# Nanobody variants against a DksA/TraR zinc finger protein

The target was the zinc finger DksA/TraR C4-type domain-containing protein from Actinomycetes.

Target sequence: MNNQVIGADNAGLRPEDLAGLRENLHEQRLFRKDQLQQIAAPSQTRAQRMRGRQAASQMEVHVKLAASARMVLSDVEAALQRMDQGRYGRCHLCAQPIALARLKIVPQARYCGRCHHVREAGR

Starting nanobody, numbered sequentially and not by an antibody scheme: QLQLVESGGGLVQAGGSLRLSCTASGSIYNAGWFRQGPGKEREFVAYISFSSTITYYADSVKGRFTISRDNAKNTLYLQMNSLKSEDTAVYYCAANPLYSFEVEVWGKGTRVTVSS

Here is the predicted structure of the unmutated complex.
Amino acid sequence: MNNQVIGADNAGLRPEDLAGLRENLHEQRLFRKDQLQQIAAPSQTRAQRMRGRQAASQMEVHVKLAASARMVLSDVEAALQRMDQGRYGRCHLCAQPIALARLKIVPQARYCGRCHHVREAGR
Amino acid sequence: QLQLVESGGGLVQAGGSLRLSCTASGSIYNAGWFRQGPGKEREFVAYISFSSTITYYADSVKGRFTISRDNAKNTLYLQMNSLKSEDTAVYYCAANPLYSFEVEVWGKGTRVTVSS
């Protein structure tokens, strides 16, 4: 490989690790798309909206599930784009490599564990 | 809020078997096992996808360890066969909550000691 884009090393991750992370991201992308499609099903949404307290409680749960799924899907798609561009695996705040252990569980992560904690505490 | 609790660790002779369990207090998506030997960095052991159709193993355990999960029970398993002294470690489960944004949660670990 002799035509590298500047910064196109995916934080120095080995090809076999990147392949596994990419496969996981693709599987999650499909899962989250299906999750969103199921929540948006017109017949369920219409019927549930009209039935008072129980429907209101279930609607609140569905709204939260949909919001979570959209956020994760957005992060997954962005992570796949970073991989394609060679920019995957570095914290968006401190620029240090994200631990591989963290990436194996949360491959869509934008921040290392430390910076993620700081952002949560600062909110 | 998600909690992970490992169990099943203990003392076993080389060549023996152990089965580890990890029970989550809620639904989990990605899940895996990691381990940390004395004075060593934590290392990957095995991973399983939500549907159980994709698994990965560290080369050092491939063919000897089997990861599985039961999503109805929010439980992750690691069957460890043909144990070696180098498998001695604290074993941790880690998982991403099903609805979480950028969070991995770790258990407190279970100790496995393989005697020769």

All structures were predictions, and each outcome came from a model's assessment of the interface, not from measurement.

## Variant 1: I54R and V103F

In the starting nanobody, the first template, I54 rested against target E23 and E27, while V103 grazed target V106 and H116. With arginine and phenylalanine in their places, predicted affinity fell sharply. The model could not place the nanobody reliably, so neither change could be singled out, and the template was kept.

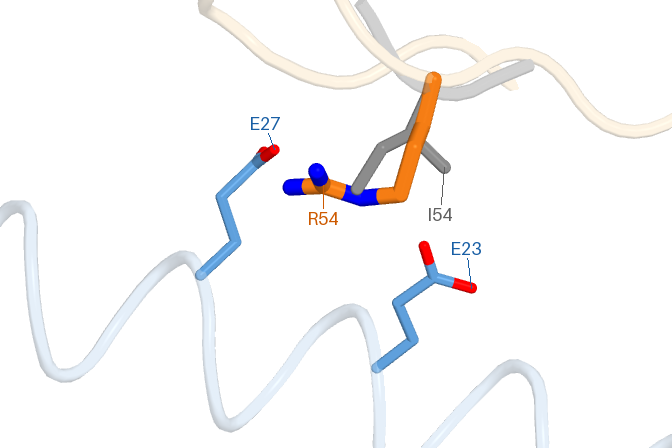
I54R near target E23 and E27, with the variant overlaid on the template's pose (old side chain gray, new one orange, target residues blue). Each close-up shows one of several predicted models, with close polar atoms joined by dashes; only those that persist from model to model count as bonds in the text.

## Variant 2: S49I and T53N

Binder S49 and T53 each hydrogen-bonded to target E27. Replacing them was predicted to be neutral. I49 lay against target N24 and E27, N53 found no stable partner, and neighbouring contacts shifted. The new packing may have offset the lost hydrogen bonds.

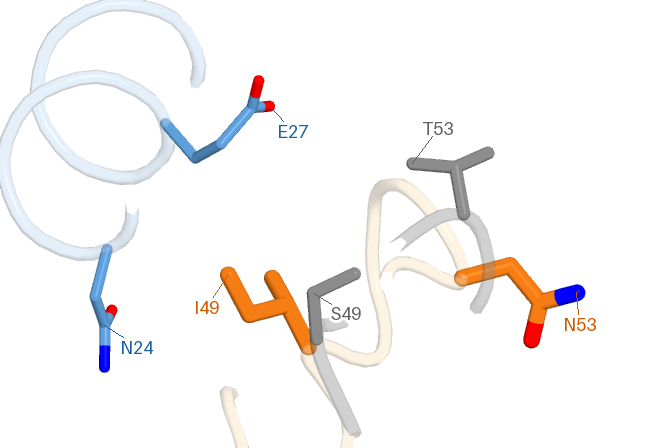
S49I and T53N with target N24 and E27.

## Variant 3: V103Y and E104Y

Binder V103 sat at the rim of the interface, while E104 touched target I105 and formed a salt bridge with target R102. The double tyrosine variant ranked far worse. No dependable pose emerged; the adjacent rings may have been too bulky, but there were no contacts to check this against.

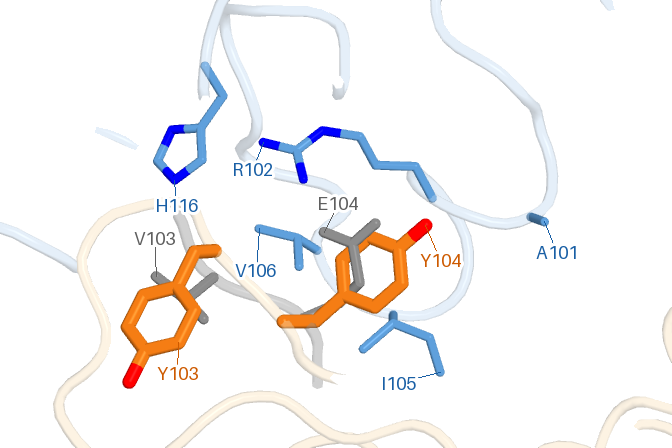
V103Y and E104Y with target A101, R102, I105, V106 and H116.

## Variant 4: Y99G and E104L

Binder Y99 leaned on target L65 and hydrogen-bonded through its backbone to target S68; E104 paired with target R102. The changes were predicted to be tolerated, without gain. G99 kept the backbone bond, and L104 still touched target R102 and I105. Neither the ring nor the salt bridge appeared essential, though opposing effects could have cancelled.

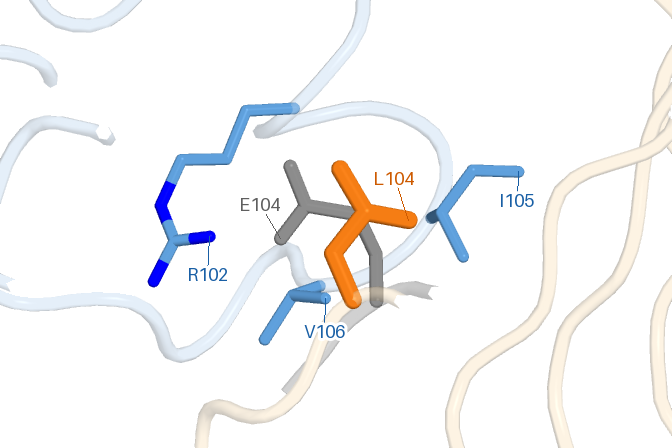
E104L with target R102, I105 and V106.

## Variant 5: Y99R

Binder Y99, which contacted target L65 and S68, was changed alone. Predicted affinity held steady. Arginine preserved both the packing and the backbone hydrogen bond, its long aliphatic stem probably standing in for the ring.

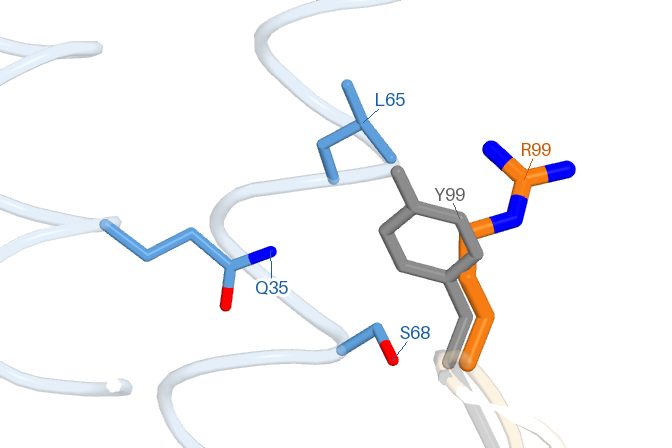
Y99R with target Q35, L65 and S68.

## Variant 6: Y29D and Y56K

Binder Y29 lay across target Q28 and F31, and Y56 just reached target G20. This variant ranked about level with the template. D29 hydrogen-bonded to target Q28 and formed a salt bridge with target R32, while K56 paired with target E23. These polar contacts may have only compensated for the lost aromatic packing.

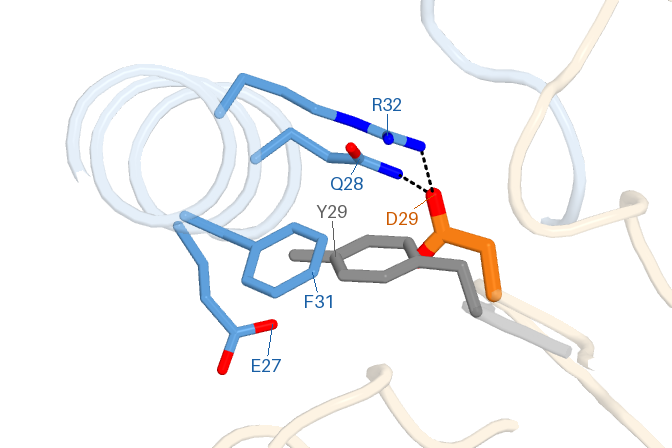
Y29D with target E27, Q28, F31 and R32.

## Variant 7: E102W

Binder E102 formed a salt bridge with target R110, touched target A109 and hydrogen-bonded to target R102, R110 and H116, but sat near the like-charged target D75. Tryptophan was predicted to be neutral. It settled against target M71, D75 and H116 and hydrogen-bonded to D75. Losing the R110 pairing was plausibly balanced by new packing and relief from repulsion.

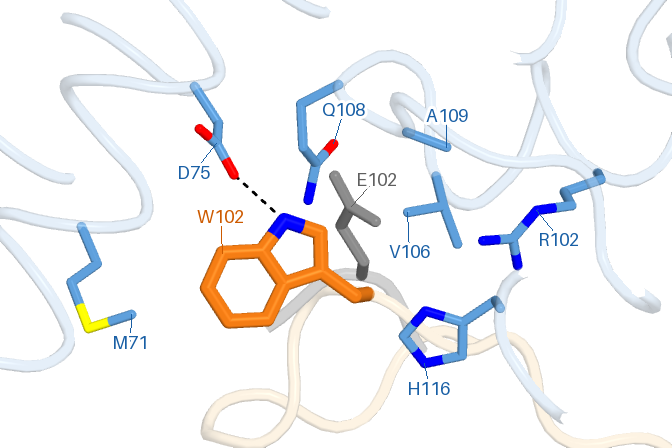
E102W with target M71, D75, R102, V106, Q108, A109 and H116.

## Variant 8: E104M

The template was still the starting nanobody, whose E104 touched target I105 and paired with target R102. Methionine was predicted to strengthen binding, and this variant became the template. M104 gave up the salt bridge but packed against target R102, I105 and now V106. A flexible nonpolar chain seemed to suit this largely hydrophobic patch, reaching a valine that leucine had not engaged in variant 4.

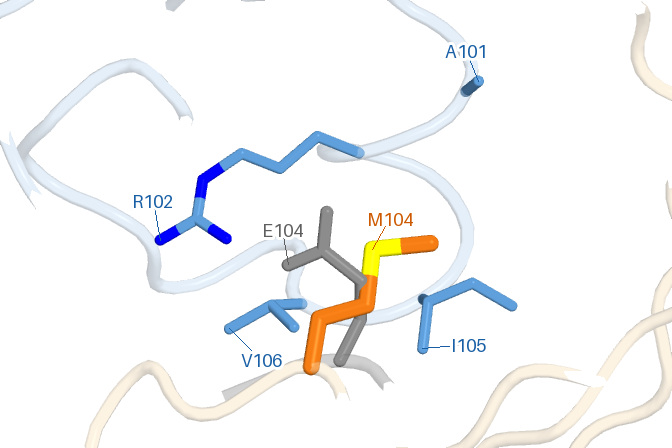
E104M with target A101, R102, I105 and V106.

## Variant 9: L98Q and M104D

Binder L98 touched target F31 and bonded through its backbone to target R32, while M104 covered target R102, I105 and V106. The pair was predicted to weaken binding. Q98 kept the leucine's contacts, and D104 formed a salt bridge with target R102 while staying against I105 and V106. Burying polar groups on nonpolar surfaces was the likely cost, at either position or both.

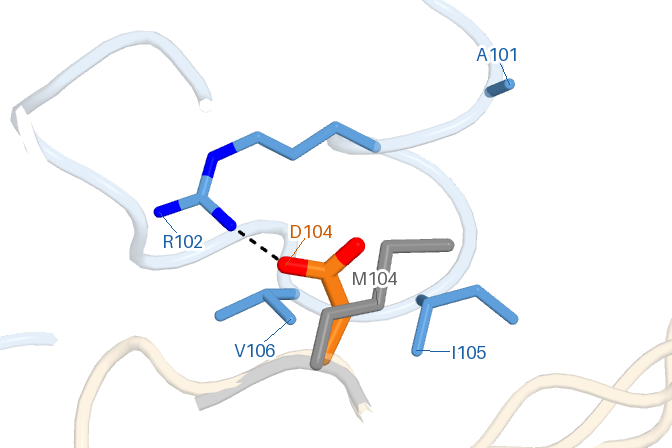
M104D with target A101, R102, I105 and V106.

## Variant 10: Y29F and N96V

Binder Y29 lay on target Q28 and F31 and hydrogen-bonded to the Q28 backbone. Binder N96 touched target I105 and V106 and hydrogen-bonded to target Q108. The changes were predicted to be strongly deleterious. Both new residues kept the packing but lost the hydrogen bonding, and binder Y99 lost its bond to target Q35. These polar links may have helped position the loops.

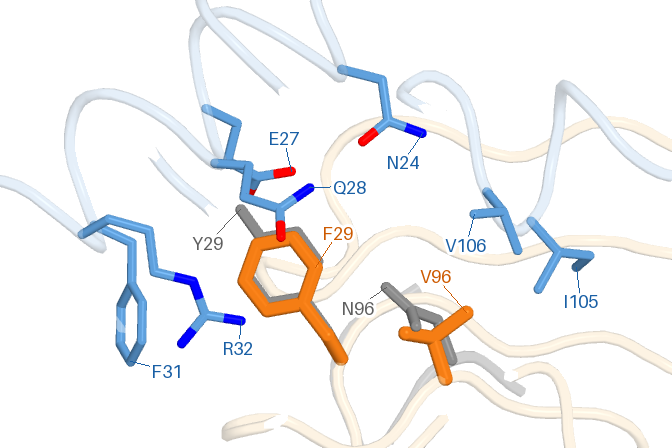
Y29F and N96V with target N24, E27, Q28, F31, R32, I105 and V106.

## Variant 11: I54S and E102F

Binder I54 contacted target E23, N24 and E27, while E102 ran along target A109 to Y111 and paired with R110. Predicted affinity fell steeply. S54 only brushed target E23, and F102 left that loop for target D75 and H116. Since tryptophan had been tolerated at 102, the loss of I54 may have mattered, although the changes were not separated.

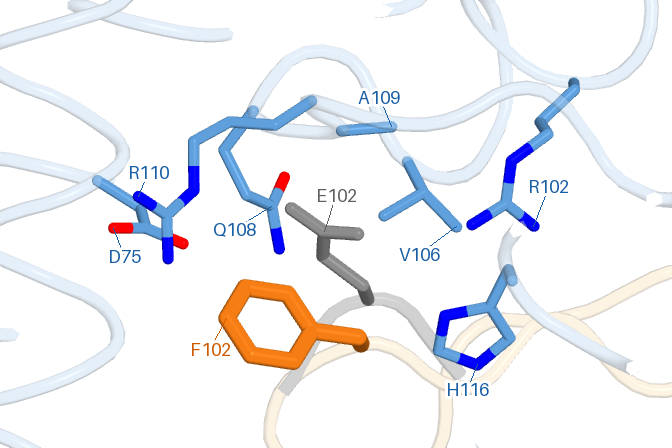
E102F with target D75, R102, V106, Q108, A109, R110 and H116.

## Variant 12: G32N and S49G

Binder G32 made marginal contact with target I105, and S49 hydrogen-bonded to target E27. The combination was predicted to be severely damaging. The model found no reliable binding arrangement, leaving the cause unexplained.

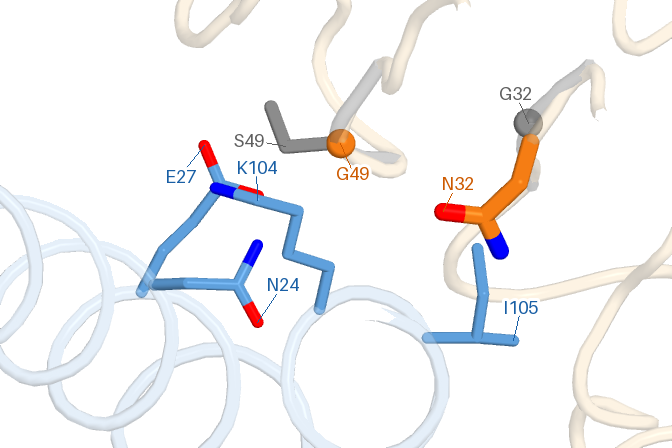
G32N and S49G overlaid on the template's pose, with target N24, E27, K104 and I105.

## Variant 13: N96K and F101S

Binder N96 touched target I105 and V106 and bonded to target Q108; F101 rested on target M71 and V72. Predicted affinity rose, and both changes entered the template. S101 stayed against target V72, hydrogen-bonded to target D75 and reached Q108 through its backbone. K96 retained V106 but sat near the positive target R32. Binder E102 also gained a salt bridge to target R102. The serine's contacts looked the more favourable, but neither change was tested alone.

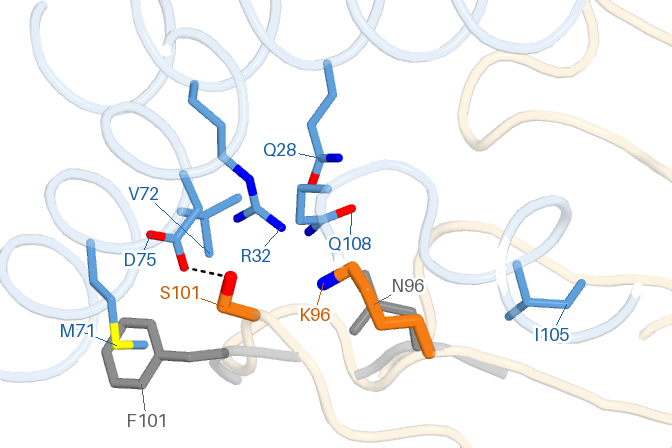
N96K and F101S with target Q28, R32, M71, V72, D75, I105 and Q108.

## Variant 14: F50E and M104E

Binder F50 met target F31, and M104 spanned target R102, I105 and V106. With glutamate at both positions, the variant ranked far worse. E50 remained against F31, while E104 regained the R102 salt bridge but lost I105 and V106. As in variant 9, charge seemed a poor substitute for nonpolar packing.

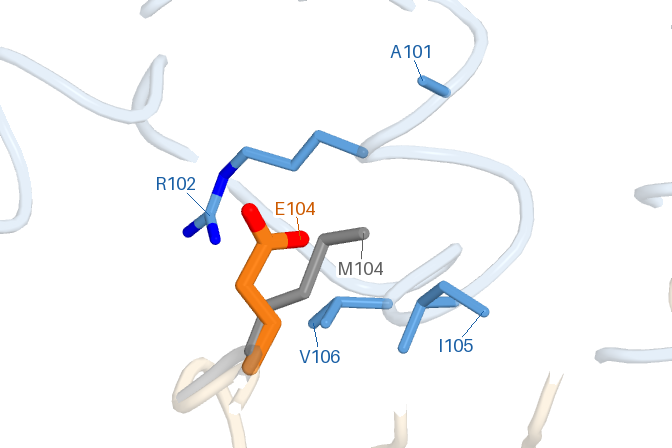
M104E with target A101, R102, I105 and V106.

## Variant 15: S51F

Binder S51 hydrogen-bonded to target E27. Phenylalanine was predicted to be tolerated, but was not carried forward. Its ring lay against target E27 and F31, apparently an even exchange for the hydrogen bond.

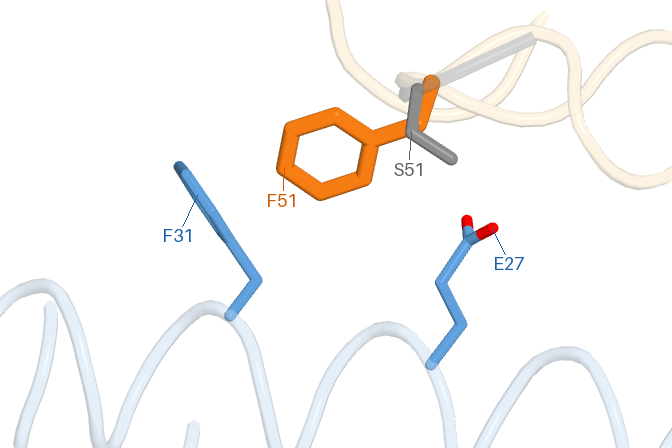
S51F with target E27 and F31.

## Variant 16: Y29R and A94F

Binder Y29 covered target Q28 and F31, and A94 scarcely reached target I105. These changes were predicted to weaken binding greatly. The pose was too uncertain to interpret. Phenylalanine may not have fitted in the alanine's space, but the arginine could also have contributed.

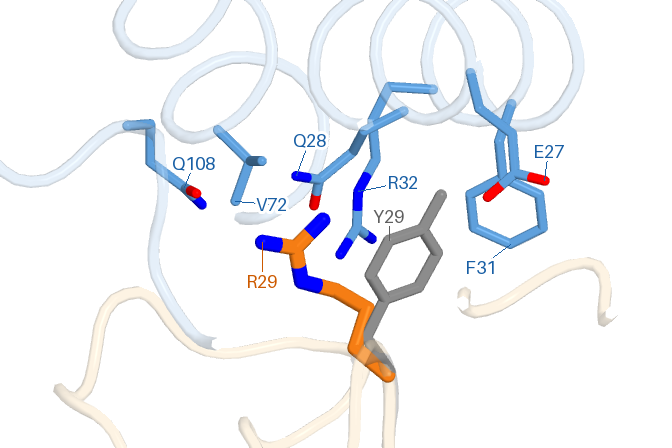
Y29R overlaid on the template's pose, with target E27, Q28, F31, R32, V72 and Q108.

## Variant 17: Y29F and E102D

Binder Y29 lay on target Q28 and F31. Binder E102 formed salt bridges with target R102 and R110 and bonded to the target backbone at R110 and Y111. The pair was predicted to be deleterious. F29 packed as before, but D102 lost those salt bridges and loop contacts and sat near the negative target E120. Aspartate was probably too short to reach the glutamate's partners, though Y29F may have shared in the cost.

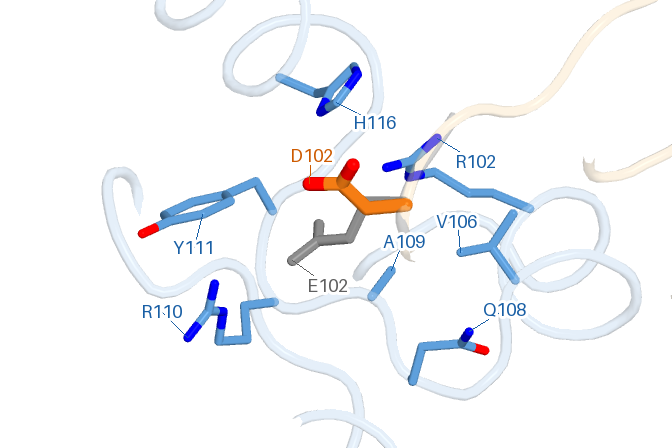
E102D with target R102, V106, Q108, A109, R110, Y111 and H116.

## Variant 18: Y47T and K96N

Binder Y47 touched and hydrogen-bonded to target N24, while K96 contacted target V106 close to target R32. The changes were predicted to be beneficial, and the variant became the template. T47 met target K104, and the restored N96 recovered its contact with target I105 and its hydrogen bond to target Q108. Relief of the repulsion from R32 may have helped, but the share due to Y47T was unknown.

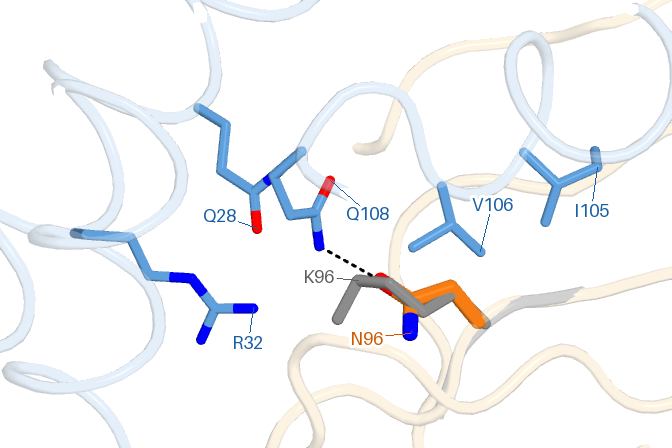
K96N with target Q28, R32, I105, V106 and Q108.

## Variant 19: S51T and T53Y

Binder S51 and T53 both hydrogen-bonded to target E27. The variant ranked about the same, so the template stood. T51 kept its bond, Y53 made no lasting contact, and binder Y29 picked up a bond to E27. The hydroxyl groups around this glutamate appeared partly redundant.

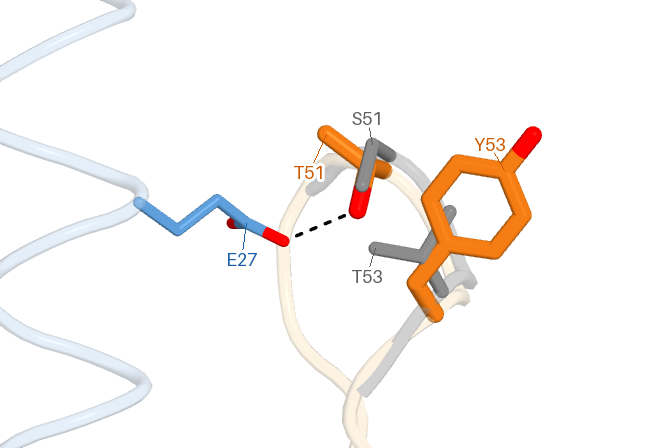
S51T and T53Y with target E27.

## The final design

Variant 18 was the best design and ranked far better than the start, with a confidently predicted interface. It carried Y47T, F101S and E104M, position 96 having returned to asparagine.

Final sequence: QLQLVESGGGLVQAGGSLRLSCTASGSIYNAGWFRQGPGKEREFVATISFSSTITYYADSVKGRFTISRDNAKNTLYLQMNSLKSEDTAVYYCAANPLYSSEVMVWGKGTRVTVSS

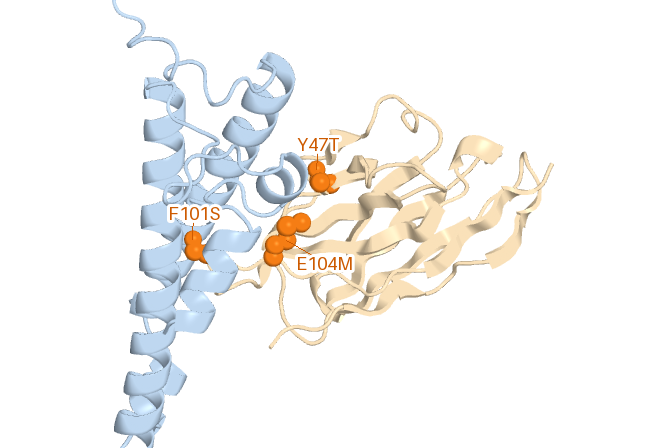
The whole final complex, with the target pale blue, the binder pale orange and the side chains that differ from the start as orange spheres.

## What this target wants from a binder

Around target I105 and V106, the predictions favoured nonpolar cover, with methionine at binder 104 as the only improvement traced to a single change. Binder F34 extended that cover, and F44 and T47 met target K104. Along the adjoining loop, they favoured polar side chains of suitable reach: binder N96 for target Q108, S101 for the nearby target D75, and E102 for target R102 and R110. Support for these came from paired changes, and tryptophan was tolerated at 102 in the starting template.

On the target helix from E23 to Q35, the favoured design placed binder Y29, F50 and L98 around target F31, I54 against target E23 and E27, and small hydroxyl side chains beside E27. Binder positions 49, 51, 53 and 99 each accepted quite different residues without gain.

The predictions argued against acidic residues at binder 104, even with a salt bridge. Less certainly, since the changes came in pairs, they disfavoured shortening I54 or E102, removing hydrogen-bonding groups from 29 and 96 together, and adding bulk at 32, 94 or 103.